# Stepwise mutation of a minibinder against phage N-6-adenine-methyltransferase

Target, phage N-6-adenine-methyltransferase: MNTRFEKSVRSSDEWYTPKEVLKALGRFDLDPCAPIRPLWPTAEVMYDRNMDGLSLKWEGRVWLNPPYSRPLIEQFVRKLAEHGNGIALLFNRCDSKMFQDVIFEKATGMKFLRHRIRFYRPDGTRGDSPGCGSILIAFGVENAEVLKNCSIEGKYVQLN

Starting minibinder: EEKRFSERELEAIRERLEELLEKYGMGEAPASLSQDGDEYYVYVSYRGKMRYLAFRAAEDSLDEVFAALEKFVRKVAA

The predicted pose of the binder on its target:
């Protein structure tokens, strides 16, 4: 008997940040685009994709791993920049309008990670190494200090 | 040795959670339980926010989990 009612689970729909990355960065108050069914919590309060996190109020220290779809990714990053307190995890694609117009203009600092992050799939298995590296981007002085001093290997670059 | 809740115990935890959600007027709130290793997470979504409670079988008896669930559900409802 074959499985007939598999929900469409695309590799790009939900990717889960490893716990060791989150632990190295400390506690977050809000994740505005959390998975609908988390494997582990990312923050004290989570807005999942069904809650429209862009329309909701952001408070406290924000963790942002945004959806990689236009226009959503840019909208989330702009809202984080306006909020001014948090850390985003993005792929190393610095030639985009988002990087040029928002991140380089408003972020406090960033850390180019030495090692690529293998995100987890919804079934709890580790995904493949991605095709490019990742960058942690800090908004706010305290978050920038976290990037400088945390155990995640990489090169810190001061911006603003 | 990693201590774990049995499937019967996990079902009891889910049933208690549903009972508590109904008691506090949140019978329709989305809720789930997940496990990573020896750590368990209960999630409840209410009024546009998802919150969680974490626990371990090595640290909490079933009765202690039930008490923690009620404190958690009351916090979510407030």
């Amino acid at each position: 008997m074959n499985t007939r009612f598999e929900k469409s689970v695309r590799s790009s729909d939900e990717w889960y940040t490893p716990k060791e990355v989150l632990k190295a960065l400390g506690r977050f108050d809000l994740d505005p685009c959390a998975p609908i069914r988390p494997l582990w919590p990312t923050a004290e309060v989570m807005y999942d994709r069904n809650m429209d996190g862009l329309s909701l109020k952001w408070e406290g220290r924000v963790w942002l791993n945004p959806p990689y779809s236009r226009p959503l990714i840019e909208q989330f990053v702009r809202k984080l920049a306006e909020h001014g307190n948090g850390i985003a995890l993005l792929f190393n694609r610095c030639d985009s309008k988002m990087f040029q117009d928002v991140i380089f203009e408003k972020a406090t600092g960033m850390k180019f990670l030495r090692h690529r992050i293998r995100f987890y799939r919804p079934d709890g298995t580790r995904g493949d190494s991605p095709g490019c590296g990742s960058i942690l981007i800090a908004f706010g002085v305290e978050n920038a200090e976290v990037l400088k001093n945390c155990s995640i290997e990489g090169k810190y670059v001061q911006l603003n | 040795e990693e201590k774990r809740f049995s499937e019967r115990e996990l079902e009891a935890i889910r049933e208690r959670l549903e009972e508590l959600l109904e008691k506090y007027g949140m019978g329709e709130a989305p809720a789930s339980l997940s496990q990573d290793g020896d750590e368990y997470y209960v999630y409840v979504s209410y009024r546009g926010k998802m919150r969680y409670l974490a626990f371990r079988a090595a640290e909490d008896s079933l009765d202690e989990v039930f008490a923690a669930l009620e404190k958690f559900v009351r916090k979510v409802a407030a």

All structures and outcomes below were computed rather than measured, and real binding may differ.

## 1. S45G/Y52F

Binder S45, on strand 2, grazed target M51, while Y52, on strand 3, lay against target P41 and M46. The mutations were predicted to impair binding severely relative to the starting design, which remained the running best. Both new residues kept the same partners, so the contacts did not explain the loss.

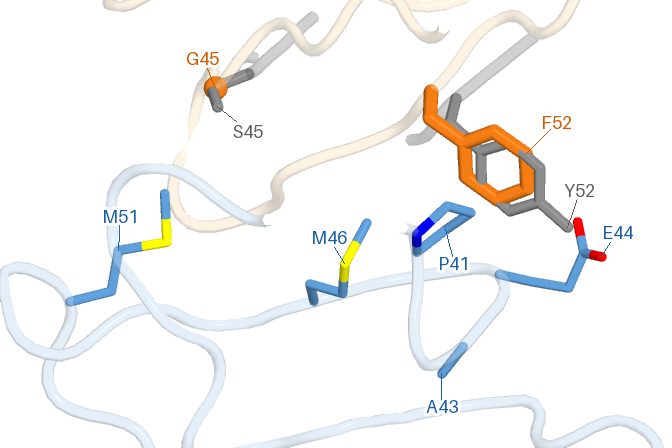
S45G/Y52F near target P41, M46 and M51, with old side chains gray, new ones orange and target residues blue. Each close-up shows one of several predicted models, with close polar atoms joined by dashes; the text follows the consensus of the predictions, so the two can differ.

## 2. Y43F/M50I

Binder Y43, on strand 2, touched target P38, P41 and M46. Binder M50, on strand 3, touched target P38, M46 and D48 and shared a backbone hydrogen bond with M46. Computed binding fell sharply. These contacts survived and F43 added target L39 and W40, but binder E39 and Y41 lost their polar bonds to target K19, which may have outweighed the extra packing.

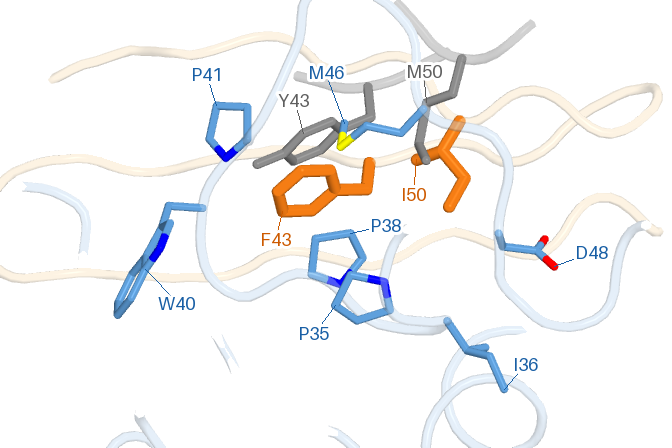
Y43F/M50I near target P38, P41, M46 and D48.

## 3. D36S/Y52L

Binder D36, on strand 1, formed a salt bridge with target K19 and touched W40, while binder Y52 covered target P41 and M46. The variant was predicted to bind far worse. It could not be placed reliably on the target, perhaps because a charge and an aromatic ring were removed together.

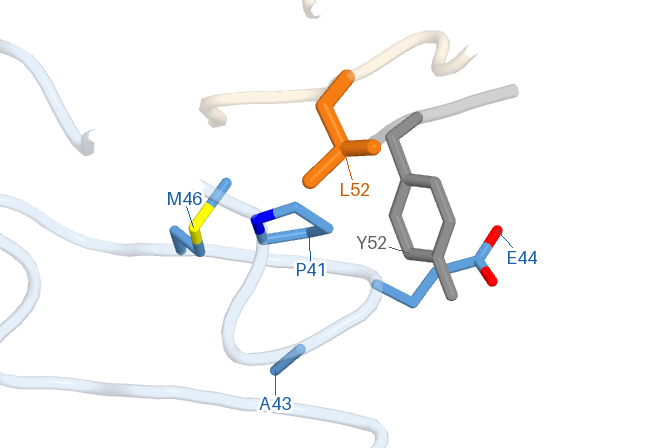
Y52L near target P41 and M46.

## 4. S34N/Y41N

Binder S34, on strand 1, brushed target P38 and L39. Binder Y41, on strand 2, hydrogen-bonded to target K19 and rested on W40 and P41. Computed binding dropped steeply. N34 bonded to the backbone of target P38, but N41 retained only P41, and binder E39 lost its salt bridge. Asparagine was probably too short to span the site that tyrosine filled.

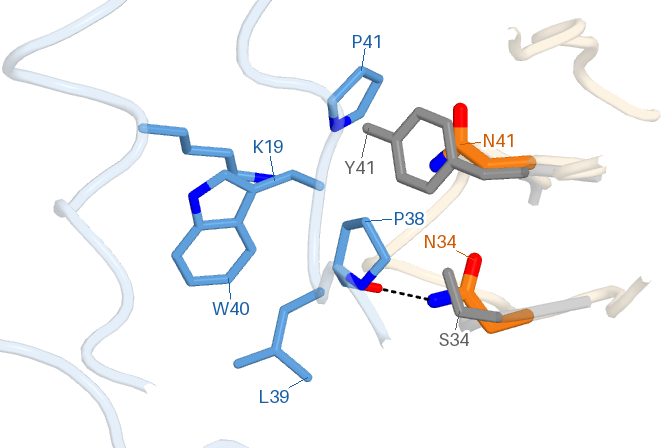
S34N/Y41N near target K19, P38, W40 and P41.

## 5. Y41Q/Y52F

These binder tyrosines shared target P41, with Y41 also reaching K19 and W40, and Y52 reaching M46. Replacing both was predicted to be highly damaging. No dependable complex emerged, hinting that a polar amide and a plain ring could not together stand in for two tyrosines.

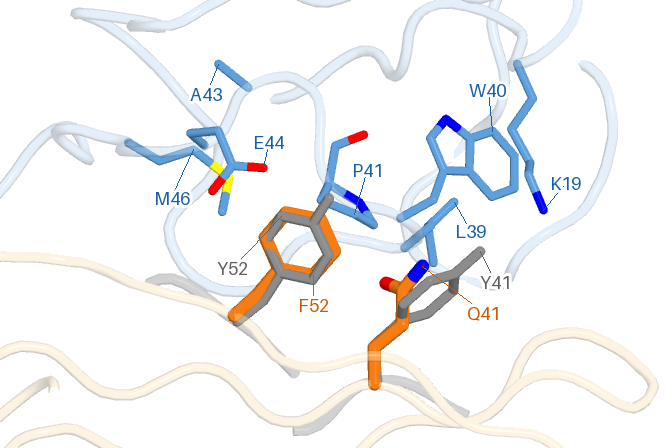
Y41Q/Y52F, laid onto the earlier design's pose, near target K19, P41 and M46.

## 6. S32T/G48N

Binder S32, on strand 1, had no steady partner, and loop residue G48 skimmed target Y47, M51 and L56. The pair was predicted to improve binding and was carried into the running best. T32 lightly touched target R37, and N48 settled against target L56. Giving the loop a side chain plausibly extended the interface, although neither mutation was tested alone.

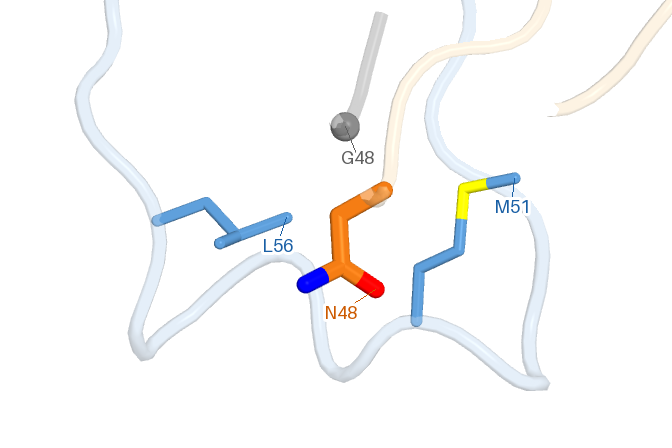
G48N near target M51 and L56.

## 7. A29I/K49E

Binder loop residue A29 grazed target R4, and K49, on strand 3, leaned on target V45. Computed binding went down. I29 had no steady contact, while E49 still met V45. The charge reversal may have been unfavorable, but the contacts gave no clear cause.

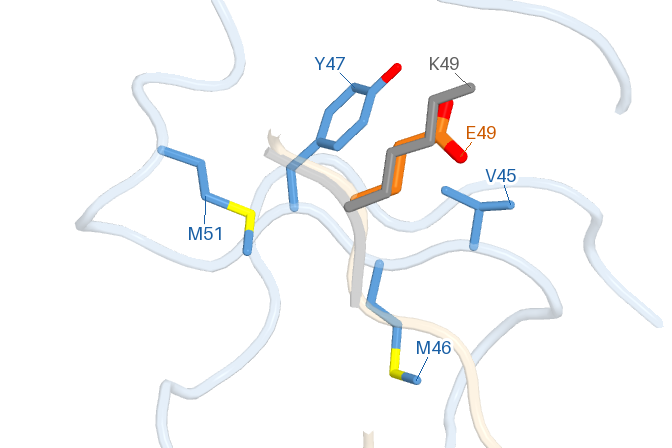
K49E near target V45 and Y47.

## 8. L17I/S45Y

Binder L17, on helix 1, touched target F5, and S45 made slight contact with target D48 and M51. The variant was predicted to bind much worse. I17 kept F5, and Y45 hydrogen-bonded to the backbone of target I36 and pressed against M51. However, binder M50 lost target D48, suggesting that the bulky ring disturbed neighboring packing.

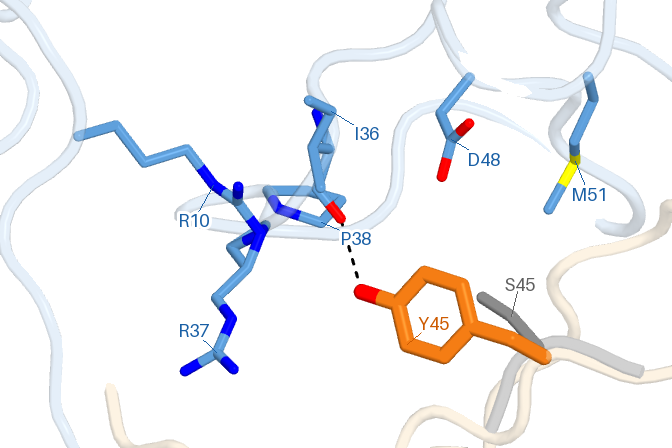
S45Y near target I36, D48 and M51.

## 9. L21F/Y52M

Binder L21, on helix 1, lacked a consistent target contact, whereas Y52 sat on target P41 and M46. The mutations were predicted to impair binding greatly. The binder's placement became uncertain. Flexible methionine may have replaced the flat ring poorly, or F21 may have strained the binder's fold.

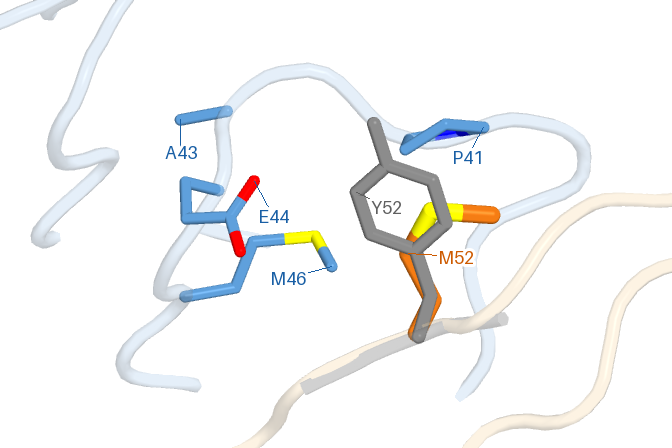
Y52M near target P41 and M46.

## 10. R14L/Y41I

Binder R14, on helix 1, lay against target F5, and Y41 engaged target K19, W40 and P41. Computed binding declined. The binder shifted, leaving L14 grazing target M1 and I41 touching only P41, while binder Y52 lost target M46. Isoleucine cannot hydrogen-bond through its side chain, so hydrophobicity alone seemed insufficient here.

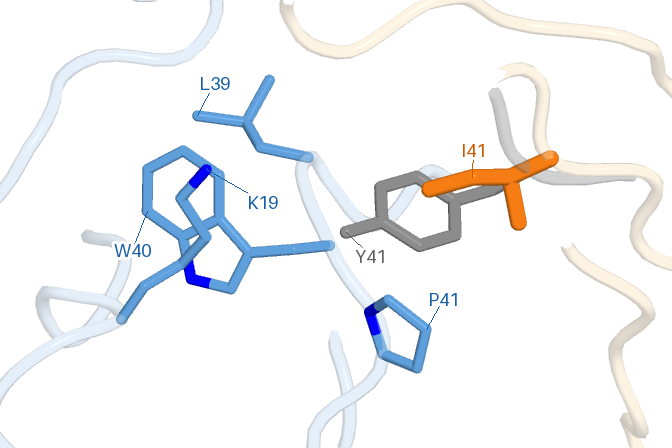
Y41I near target K19, W40 and P41.

## 11. S34T/D36K

Binder S34 lightly touched target P38 and L39, and D36 paired with target K19 while touching W40. This step was predicted to be damaging. T34 had no steady partner, and K36 kept W40 but lost the salt bridge. Placing a positive charge beside K19 probably turned attraction into repulsion.

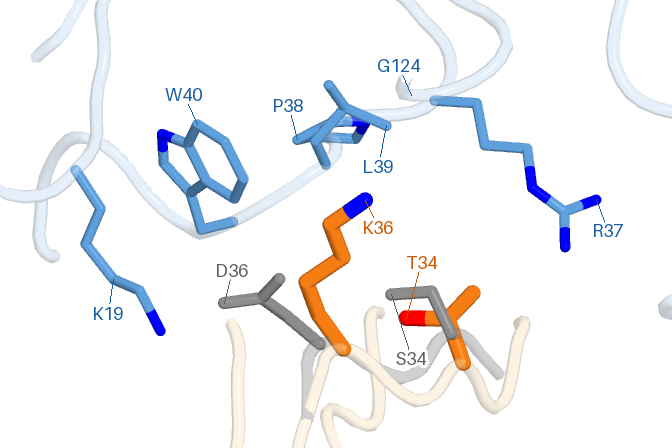
S34T/D36K near target K19, P38, L39 and W40.

## 12. Y41P/Y52F

Binder Y41 contacted target K19, W40 and P41, and Y52 contacted target P41 and M46. The variant was predicted to bind far worse, and no reliable arrangement was found. Proline lacks both tyrosine's hydroxyl and a backbone amide hydrogen, so it may have distorted strand 2 as well as removing contacts.

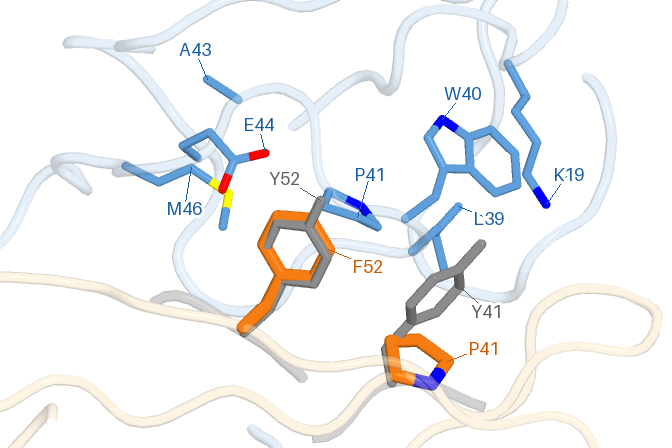
Y41P/Y52F, laid onto the earlier design's pose, near target K19, P41 and M46.

## 13. E18D/L21H

On binder helix 1, E18 touched target F5 and L21 had no regular partner. The mutations were predicted to be tolerated, with binding about unchanged, and were not carried forward. Neither new residue held a target contact, suggesting that the contact between E18 and F5 contributed little.

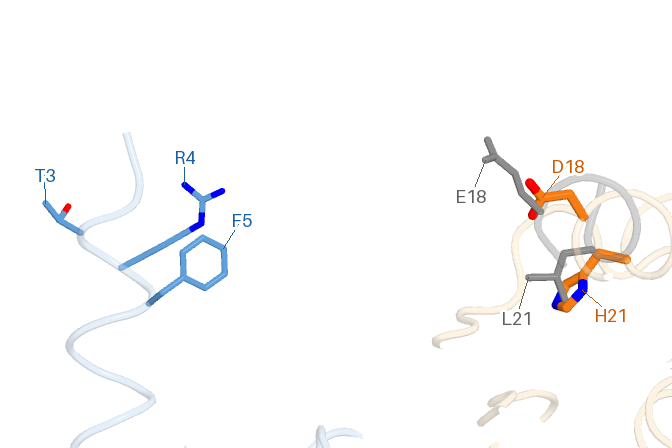
E18D/L21H near target T3, R4 and F5.

## 14. A31Q/E39L

Binder A31, on strand 1, brushed target F5, and E39, on strand 2, formed a salt bridge with target K19. Computed binding decreased. Neither replacement engaged the target steadily, and binder Y41 also lost its hydrogen bond to K19. Removing the carboxylate likely loosened the polar cluster around that lysine.

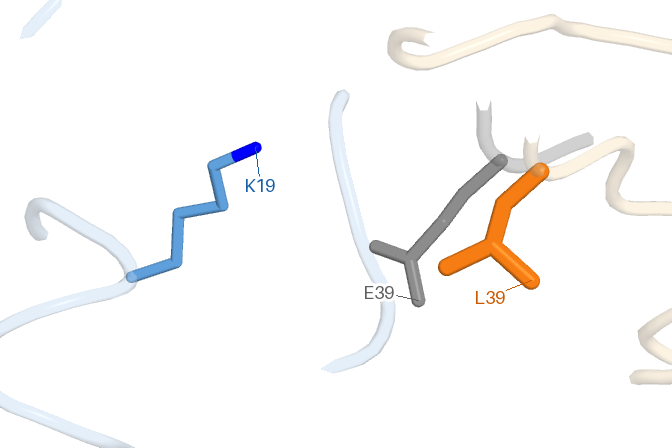
E39L near target K19.

## 15. Y43F/M50K

Binder Y43 rested on target P38, P41 and M46, and M50 on target P38, M46 and D48. The pair was predicted to be advantageous and joined S32T/G48N in the running best. F43 added target W40, and binder S34 gained a hydrogen bond to the backbone of target L39. K50 kept methionine's contacts, including the backbone bond to M46, and added a salt bridge with target D48 and a hydrogen bond to the backbone of target I36.

Lysine probably suited this site because its long hydrocarbon stem preserved packing while its charged tip reached polar partners. Y43F had also appeared in step 2, before S32T/G48N, so its own contribution remained unresolved.

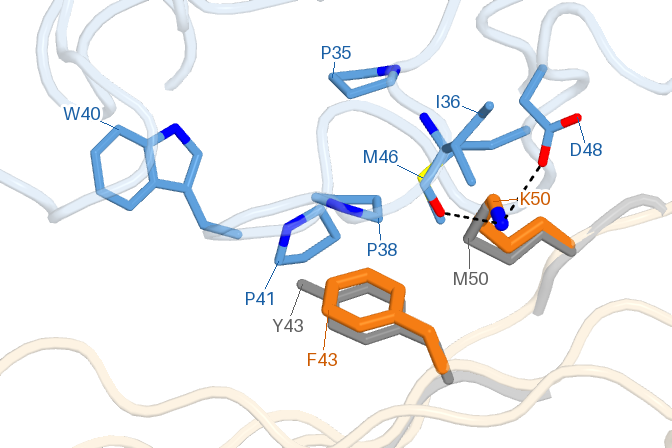
Y43F/M50K near target I36, P38, W40, M46 and D48.

## 16. K49F/K50M

Binder K49 touched target V45, and K50 made polar bonds to target I36 and D48. The mutations were predicted to impair binding. F49 added target Y47, while M50 kept its packing and backbone pairing but lost both of those bonds. This was consistent with a useful role for the amine of K50, though K49F may have shared the cost.

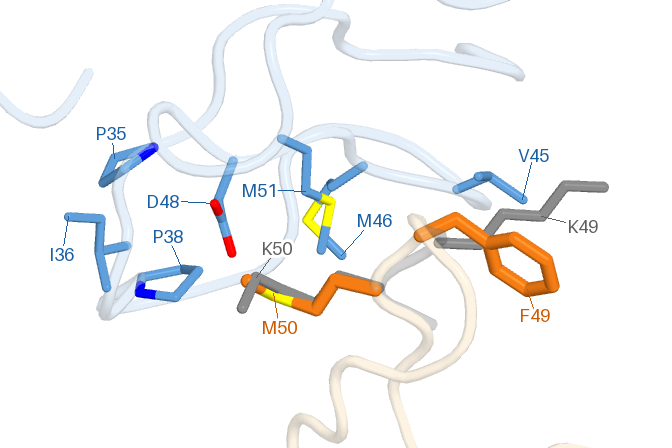
K49F/K50M near target I36, V45, M46 and D48.

## 17. K50R/R51M

Binder K50 linked target I36 and D48, and its strand neighbor R51 skimmed target E44 and V45. Computed binding went down. R50 kept the salt bridge and bonded to the backbones of target P35 and I36, while M51 made only glancing contacts. Packing against D48 and the bond from binder S34 to target L39 disappeared, so arginine's larger head may have fitted less well despite its extra hydrogen bonding.

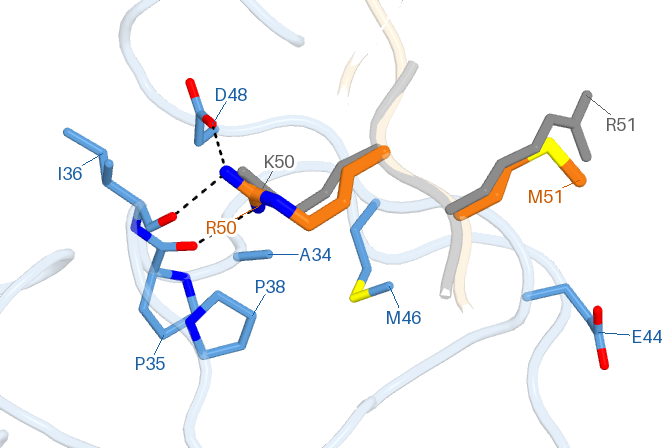
K50R/R51M near target P35, I36, E44 and D48.

## 18. E39R/F43S

Binder E39 paired with target K19, and F43 nestled among target P38, W40, P41 and M46. The variant was predicted to bind much worse and had no trustworthy placement. Arginine probably repelled K19, while serine would have left the hydrophobic patch largely uncovered.

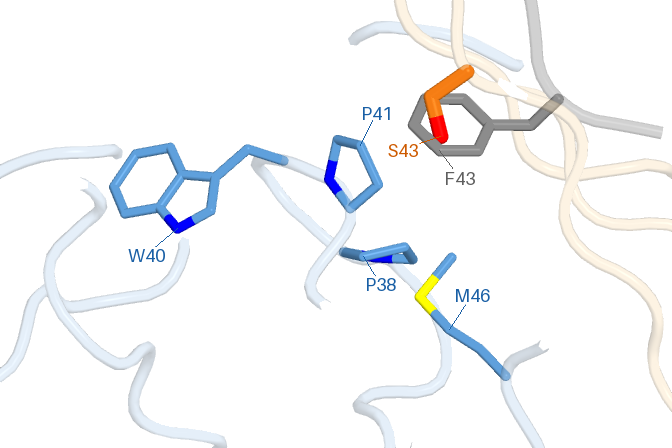
F43S near target P38, W40, P41 and M46.

## Final design and target preferences

The best design overall carried S32T/Y43F/G48N/M50K and was predicted to bind far better than the starting design, with a confidently modelled interface.

Final minibinder: EEKRFSERELEAIRERLEELLEKYGMGEAPATLSQDGDEYYVFVSYRNKKRYLAFRAAEDSLDEVFAALEKFVRKVAA

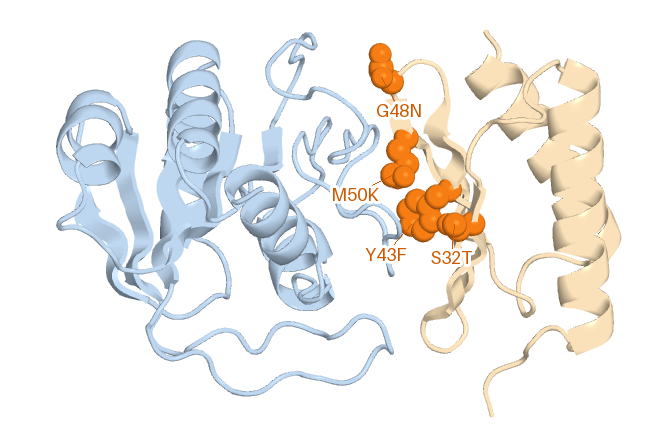
The final complex, with the target pale blue, the binder pale orange and the mutated side chains as orange spheres.

The predictions favored a binder sheet that covered target P38, W40, P41 and M46 with aromatic side chains, here Y41, F43 and Y52. On one side, acidic binder residues D36 and E39 and the hydroxyl of Y41 held target K19. On the other, binder K50 paired backbones with target M46 and reached I36 and D48, while binder N48 extended the contact to target M51 and L56.

The predictions disfavored replacing binder Y41 or Y52, removing or reversing the negative charges at 36 and 39, placing serine at 43, putting glycine or tyrosine at 45, or exchanging the lysines at 49 and 50. Because mutations came in pairs, these single-position preferences were inferences. Overall, added contacts were favored only when the aromatic packing and the polar bonds around target K19 were preserved.